User: I have a minibinder of 85 residues, designed against a GCN5 family acetyltransferase from Rossellomorea marisflavi.

Target: MILPPHNGVIVTRDFDQSRLMEIQEVYHSVGWNKHSLDVILEIYRKSNVFSMVYVDGRVRGMGRALSDGVFNAAIYDVVTHVDAQQQGLGARIMDDLLDQLAPVSCVHLIATTGNEGFYLKQGLSPLKTGMARYRNEKLEKEYLIKEK

Starting design: MSDSEKIEKELKKNPEKYKDLNEKQKLGAVIVAYELENQGKEYTEETIFDFMKENPDLFEGLSDEDKKKLAKKYLELLKEAKKEN

Structure prediction before any mutation:
């Protein structure tokens, strides 16, 4: 039984580049293998809102956002290590991100396929007028509404 | 492919060759190469050493002498990483 806040789970709001290898392990554990260390460093440095989850001193979950701090934010890469899933870490990440983004008027994300229900439980709703362009054919096929 | 990506691939491909580097030092090799490229600086023992001095959190606990030794190893690592790729 896990009791808050002392069961070896720590949530921080800082990106720690000394943990890049642990962050990469989380991405790779869910099959996101394009995340080299320099790519991770780049995308986290260009983000300005973070929720980083440590279990027993190791990174086991992440979430990041880009926000202007006033009107808009986009949440990216809410990911938990495959070995740490089913422990509510994703919900903790989202709760923490949304708390940090509470003053921001519009907070957006694109759910991965099959995870829409998770985000509905976190208080988000589907967009009526979402528009996207993907350069990758696999992502285009998976996420875009196309008329042939 | 960037120099930092080449370094990462070399470290993963040849783990026994670099077992004298701890995990923090291996990560440092990637970060130094990334940062010097983004700053438009040449990758030399001197520029690597200067970066280490300017970024103590990543290289804490190393004397200047140990930083110079590590800078030499980083330069040699990049040379190896450029072979074949």
């Amino acid at each position: 039984m896990i009791l808050p806040p002392h069961n070896g789970v720590i949530v921080t709001r800082d990106f720690d580049q000394s943990r890049l290898m642990e962050i990469q392990e989380v991405y790779h554990s869910v099959g996101w293998n394009k995340h080299s260390l320099d790519v991770i460093l780049e995308i986290y440095r260009k983000s300005n809102v973070f929720s980083m989850v440590y279990v027993d001193g190791r990174v086991r979950g992440m979430g990041r956002a880009l926000s202007d701090g006033v009107f808009n934010a986009a949440i990216y890469d809410v990911v938990t290590h495959v070995d740490a899933q089913q422990q509510g870490l994703g919900a903790r990440i989202m709760d923490d991100l949304l708390d940090q983004l509470a003053p921001v008027s519009c907070v957006h994300l694109i759910a991965t396929t099959g995870n829409e229900g998770f985000y509905l439980k976190q208080g988000l709703s589907p967009l009526k007028t979402g528009m996207a362009r993907y350069r990758n054919e696999k992502l285009e096929k998976e996420y875009l509404i196309k008329e042939k | 492919m960037s120099d930092s990506e080449k370094i990462e691939k070399e470290l993963k491909k040849n783990p026994e060759k670099y077992k004298d580097l701890n995990e923090k030092q291996k990560l440092g090799a990637v970060i130094v190469a990334y940062e010097l490229e983004n700053q438009g600086k040449e990758y030399t023992e001197e520029t690597i050493f200067d970066f280490m001095k300017e970024n103590p959190d990543l290289f804490e606990g190393l004397s200047d002498e140990d930083k110079k030794k590590l800078a030499k190893k980083y330069l040699e690592l990049l040379k190896e990483a450029k072979k074949e790729n």

How does it sit?

Model: Its first two helices make most of the contact. At the binder's N-terminal end, Ser2 and Ser4 hydrogen-bond to target Asp38, Glu5 to target Ser36, and Glu8 and Lys12 to target Gln24. On the binder's second helix, Leu27, Val30, Ile31 and Tyr34 lie against a patch formed largely by target Leu20, Leu37 and Leu41, while binder Glu35 forms a salt bridge with target Arg45. All structures and binding effects here are computed predictions, not experimental measurements.

User: What does Glu35Phe do?

Model: It scores far below the starting design. Binder Glu35 pairs with target Arg45, whereas the phenylalanine variant has no reliably predicted binding mode. A bulky, uncharged ring cannot replace that ion pair, which probably contributes to the drop.

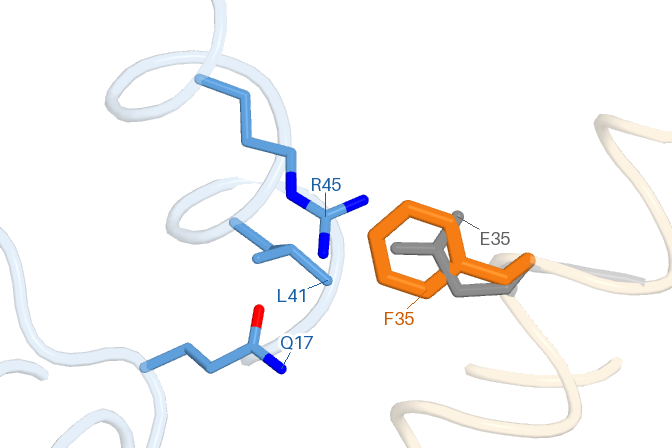
Glu35Phe, overlaid on the earlier pose near target Gln17, Leu41 and Arg45, with the old side chain gray, the new one orange and target residues blue. Dashes in these pictures mark polar contacts in a single prediction; the description keeps to bonds found in a majority of the models.

User: And Ile31Arg?

Model: This also falls far below the starting design, which remains the incumbent, the best so far. Binder Ile31 rests against target Leu20, and with arginine the complex cannot be placed with confidence. Burying a charge against a leucine is likely to be costly.

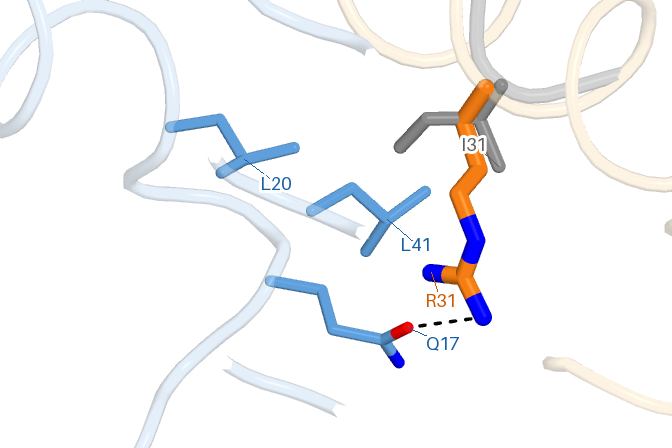
Ile31Arg beside target Gln17, Leu20 and Leu41.

User: What about Glu8Leu, Glu23Phe and Leu27Trp together?

Model: The variant lands far below the incumbent. Binder Glu8 hydrogen-bonds to target Gln24 and the Leu37 backbone, Glu23 grazes target Met21, and Leu27 fits against target Ser18 and Leu20. No dependable pose emerges after the changes. Lost hydrogen bonds or crowding by the rings could be responsible, but the three effects cannot be separated.

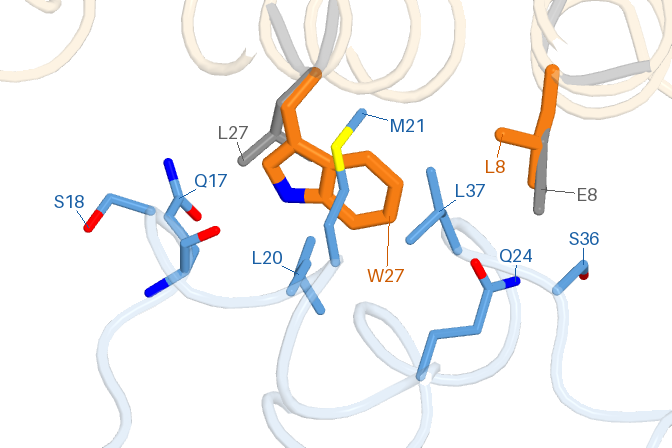
Leu27Trp and Glu8Leu, overlaid on the earlier pose near target Ser18, Leu20, Gln24 and Leu37.

User: How do Val30Ile, Tyr34Phe and Glu37Lys fare?

Model: Together they score far below the incumbent, and the docking becomes uncertain. Binder Val30 touches target Leu37, Tyr34 lies along target Asp38, Leu41 and Glu42, and binder Glu37 has no lasting contact. Isoleucine adds bulk, and phenylalanine lacks the hydroxyl to hydrogen-bond with Glu42, but this variant cannot single out a cause.

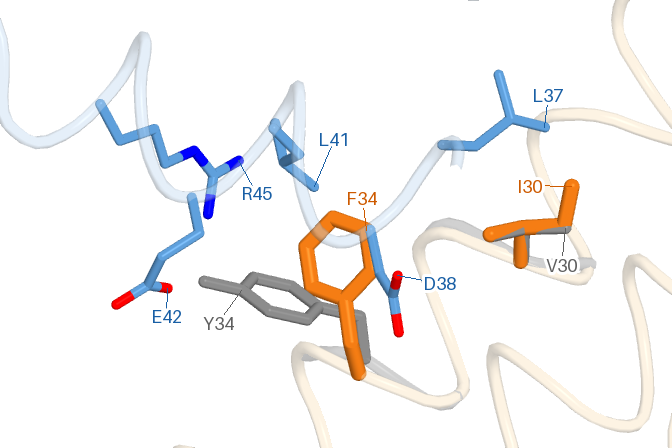
Tyr34Phe and Val30Ile, overlaid on the earlier pose near target Leu37, Asp38, Leu41 and Glu42.

User: What happens with Ser4Thr, Glu5Gly and Asn38Tyr?

Model: The score drops far below the incumbent's. Binder Ser4 and Glu5 hydrogen-bond to target Asp38 and Ser36 respectively, and binder Asn38 only brushes target Glu42. The variant gives no trustworthy arrangement to compare. Glycine and threonine both favor helices less than the residues they replace, so a loosened first helix is one possibility.

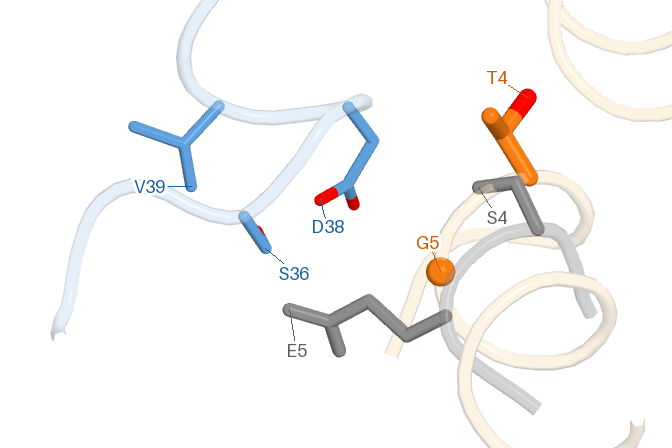
Glu5Gly and Ser4Thr near target Ser36, Asp38 and Val39.

User: And Ser4Ala alone?

Model: It scores above the incumbent and takes its place. Binder Ala4 still rests on target Asp38 but gives up the serine's hydrogen bond, and binder Tyr34 loses its contact with Asp38 too. Lost contacts hardly explain a gain, though alanine's strong preference for helices may steady this segment.

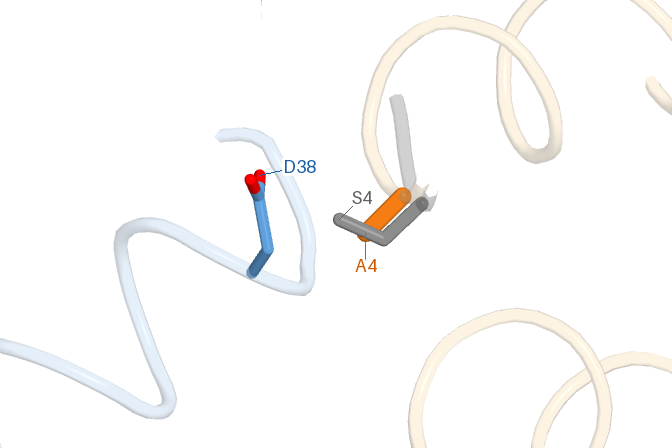
Ser4Ala next to target Asp38.

User: With Ala4 in place, what does Ile7Val do?

Model: It comes out above the incumbent and is kept. Neither side chain at binder position 7 steadily touches the target. Elsewhere, binder Glu23 settles onto target Met21, and hydrogen bonds appear from binder Glu5 to target Ser36 and binder Asn55 to target Gln17. The smaller residue may let the helices seat differently.

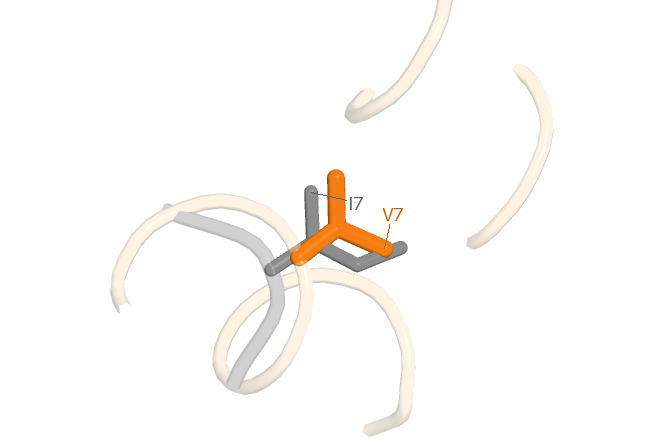
Ile7Val, with no target residue close enough to draw.

User: What about Glu37Lys by itself?

Model: This variant scores above the incumbent and replaces it. Binder position 37 has no persistent target contact before or after, though Tyr34 regains its contact with target Asp38. Reversing the charge may suit a surface carrying Asp38 and Glu42, even at a distance. It also suggests that the earlier drop involving Glu37Lys owed more to Val30Ile, Tyr34Phe or both.

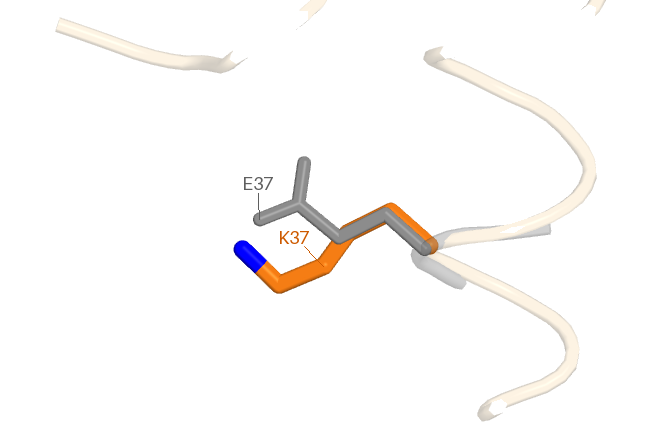
Glu37Lys, with no target residue near enough to show.

User: How about Ser2Arg, Glu23Asp and Glu35Asp?

Model: The trio scores above the incumbent, and all three carry forward. Where binder Ser2 offered target Asp38 a hydrogen bond, Arg2 forms a salt bridge and also hydrogen-bonds to target Ser36. Binder Asp23 keeps the contact with target Met21, and Asp35 the salt bridge with target Arg45. Binder Glu5 no longer sits close to the like-charged Asp38, although its packing on Ser36 and that of Tyr34 on Asp38 are lost. The new ion pair is a plausible contributor, but the credit cannot be assigned.

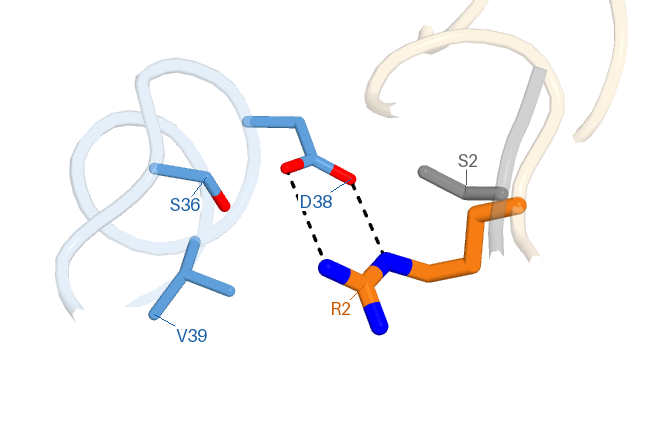
Ser2Arg near target Ser36, Asp38 and Val39.

User: What does Asn85Gln do?

Model: It scores about level with the incumbent and is not kept. The binder's last residue makes no steady target contact as either amide. The hydrogen bond from binder Arg2 to target Ser36 disappears, suggesting that this bond counts for little by itself.

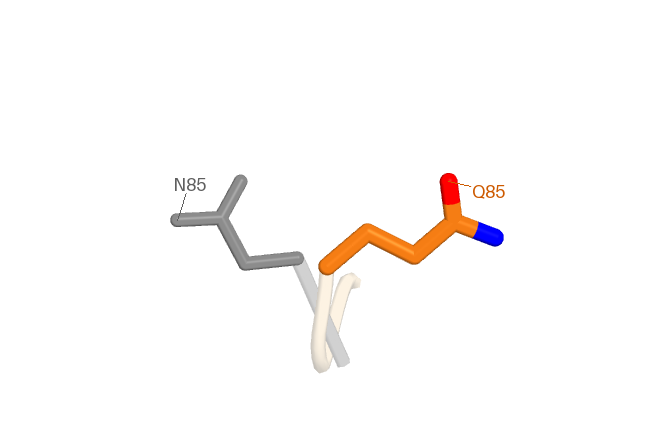
Asn85Gln, with no target residue close enough to draw.

User: And Arg2Met?

Model: That scores below the incumbent. Binder Met2 only skims target Asp38, losing both the salt bridge and the bond to target Ser36, while binder Glu5 again lies near Asp38. Methionine is long and flexible like arginine, so the missing positive charge is the likely explanation.

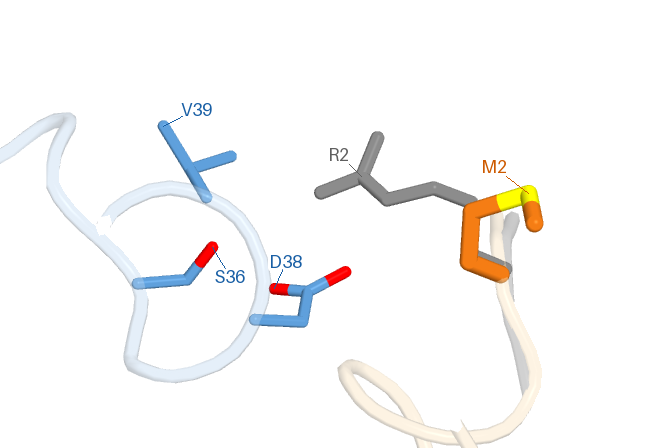
Arg2Met near target Ser36, Asp38 and Val39.

User: What comes of Glu8Ile?

Model: It ends up far below the incumbent. Binder Ile8 leans on target Leu37 and Asp38 but cannot make the glutamate's hydrogen bonds to target Gln24 and the Leu37 backbone. Binder Ala4 and Val30 lose their target contacts as well, and a new salt bridge from Arg2 to target Glu42 does not compensate. Glu8 seems to anchor the first helix, and its bonds apparently outweigh any repulsion from nearby Asp38.

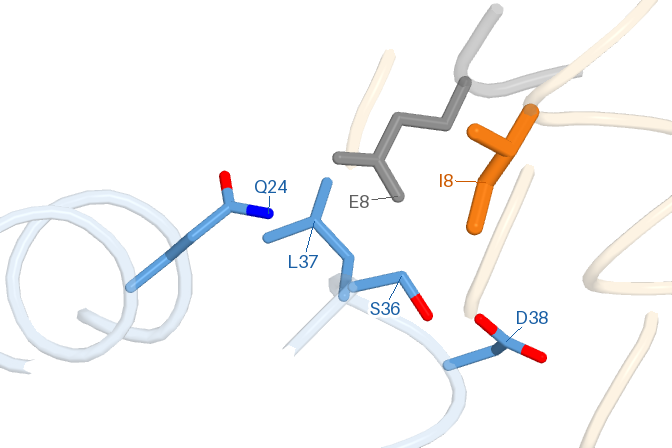
Glu8Ile among target Gln24, Ser36, Leu37 and Asp38.

User: How does Asp57Glu compare?

Model: The score is essentially unchanged, so the incumbent stays. Either acid at this binder loop position hydrogen-bonds to target Gln17. Glutamate avoids the close approach to target Asp16, but that brings no clear benefit, perhaps because water screens the two charges.

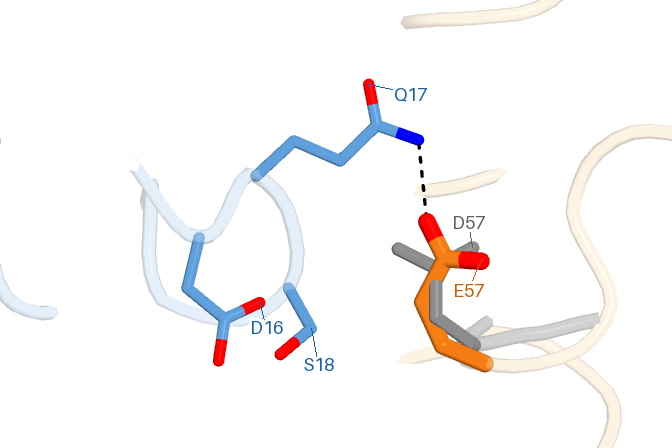
Asp57Glu near target Asp16, Gln17 and Ser18.

User: What about Ile31Phe?

Model: Phenylalanine scores below the incumbent. Binder Ile31 by now touches target Leu20 and Leu41, and the ring keeps both while reaching target Gln17. Binder Leu27 gains contact with target Met21, but hydrogen bonds from binder Asn55 to Gln17 and Arg2 to target Ser36 vanish. Taken with the arginine result, this suggests a site suited to a nonpolar side chain of moderate size.

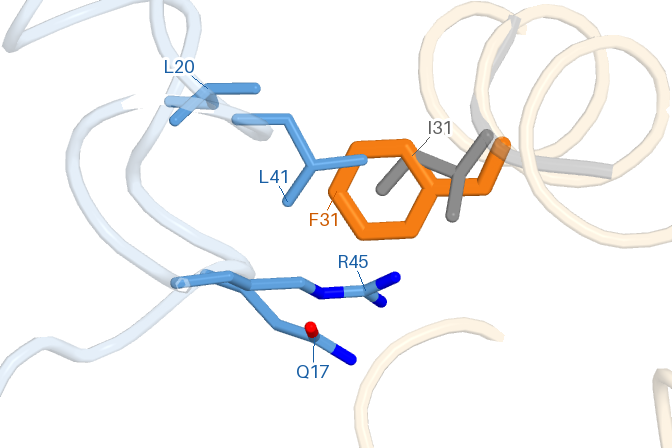
Ile31Phe among target Gln17, Leu20, Leu41 and Arg45.

User: And Arg2Ile, Glu8Asp and Asn55Gln together?

Model: They put the variant far below the incumbent. Binder Ile2 loses arginine's hold on target Ser36 and Asp38, and Asp8 merely grazes target Leu37, without the glutamate's hydrogen bonds. Binder Gln55 still bonds to target Gln17, but Asp57 no longer does, and Ala4 leaves Asp38. Aspartate may be too short at position 8, although its effect is mixed with the others.

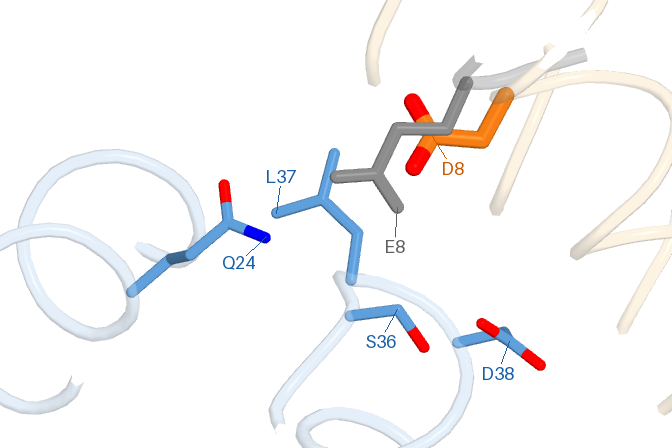
Glu8Asp near target Gln24, Ser36, Leu37 and Asp38.

User: What do Leu27Phe, Val30Thr and Leu58Glu do?

Model: This combination scores far below the incumbent, with no convincing placement on the target. In the incumbent, binder Leu27 covers target Ser18 and Leu20, Val30 meets target Leu37, and Leu58 rests on Ser18. Extra bulk, a hydroxyl and a charge could each disturb that packing, and their shares are unknown.

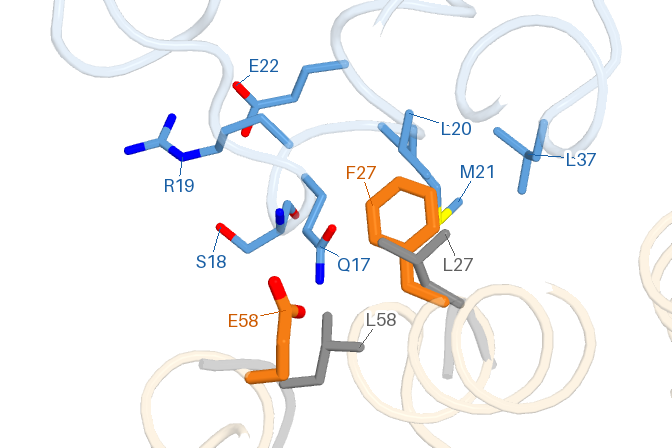
Leu27Phe and Leu58Glu near target Gln17, Ser18, Leu20 and Met21.

User: And Asp35Asn?

Model: The amide scores below the incumbent. Binder Asn35 hydrogen-bonds to target Arg45 in place of the salt bridge. Binder Tyr34 gains a hydrogen bond to target Glu42 and Leu58 touches target Gln17, but Asn55 and Asp57 lose their bonds to Gln17. Since the shape hardly changes, the negative charge probably matters, which also fits the phenylalanine result here.

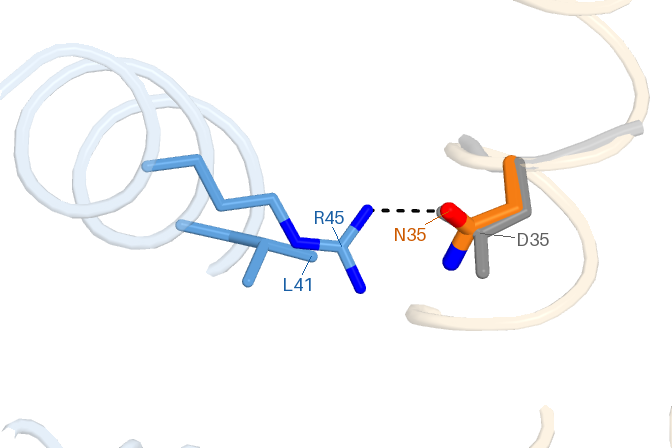
Asp35Asn near target Leu41 and Arg45.

User: Which design is best overall?

Model: The one carrying Ser2Arg, Ser4Ala, Ile7Val, Glu23Asp, Glu35Asp and Glu37Lys. It scores far above the starting design, and its interface is predicted with confidence.

Final design: MRDAEKVEKELKKNPEKYKDLNDKQKLGAVIVAYDLKNQGKEYTEETIFDFMKENPDLFEGLSDEDKKKLAKKYLELLKEAKKEN

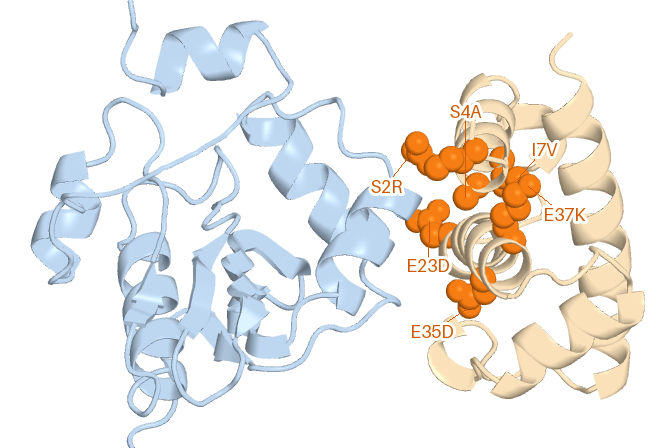
The final complex, with the target pale blue, the binder pale orange and side chains that differ from the start as orange spheres.

User: What does this target want from a binder?

Model: The predictions favor a compact nonpolar center flanked by well-placed polar groups. Binder Leu27, Val30, Ile31 and Tyr34 cover target Leu20, Leu37 and Leu41. Only position 31 is tested alone, and there isoleucine is preferred to both a ring and a positive charge.

Around that center, they favor glutamate at binder position 8 to reach target Gln24 and the Leu37 backbone, arginine at 2 facing target Asp38, and an acid at 35 facing target Arg45. Alanine suits position 4, and valine at 7 and lysine at 37 appear to help indirectly. Binder Asn55 and either acid at 57 supply hydrogen bonds to target Gln17.

The changes to avoid, by these predictions, are neutralizing either salt bridge, trading the hydrogen bonds of Glu8 for nonpolar contact, and adding bulk or charge to the center.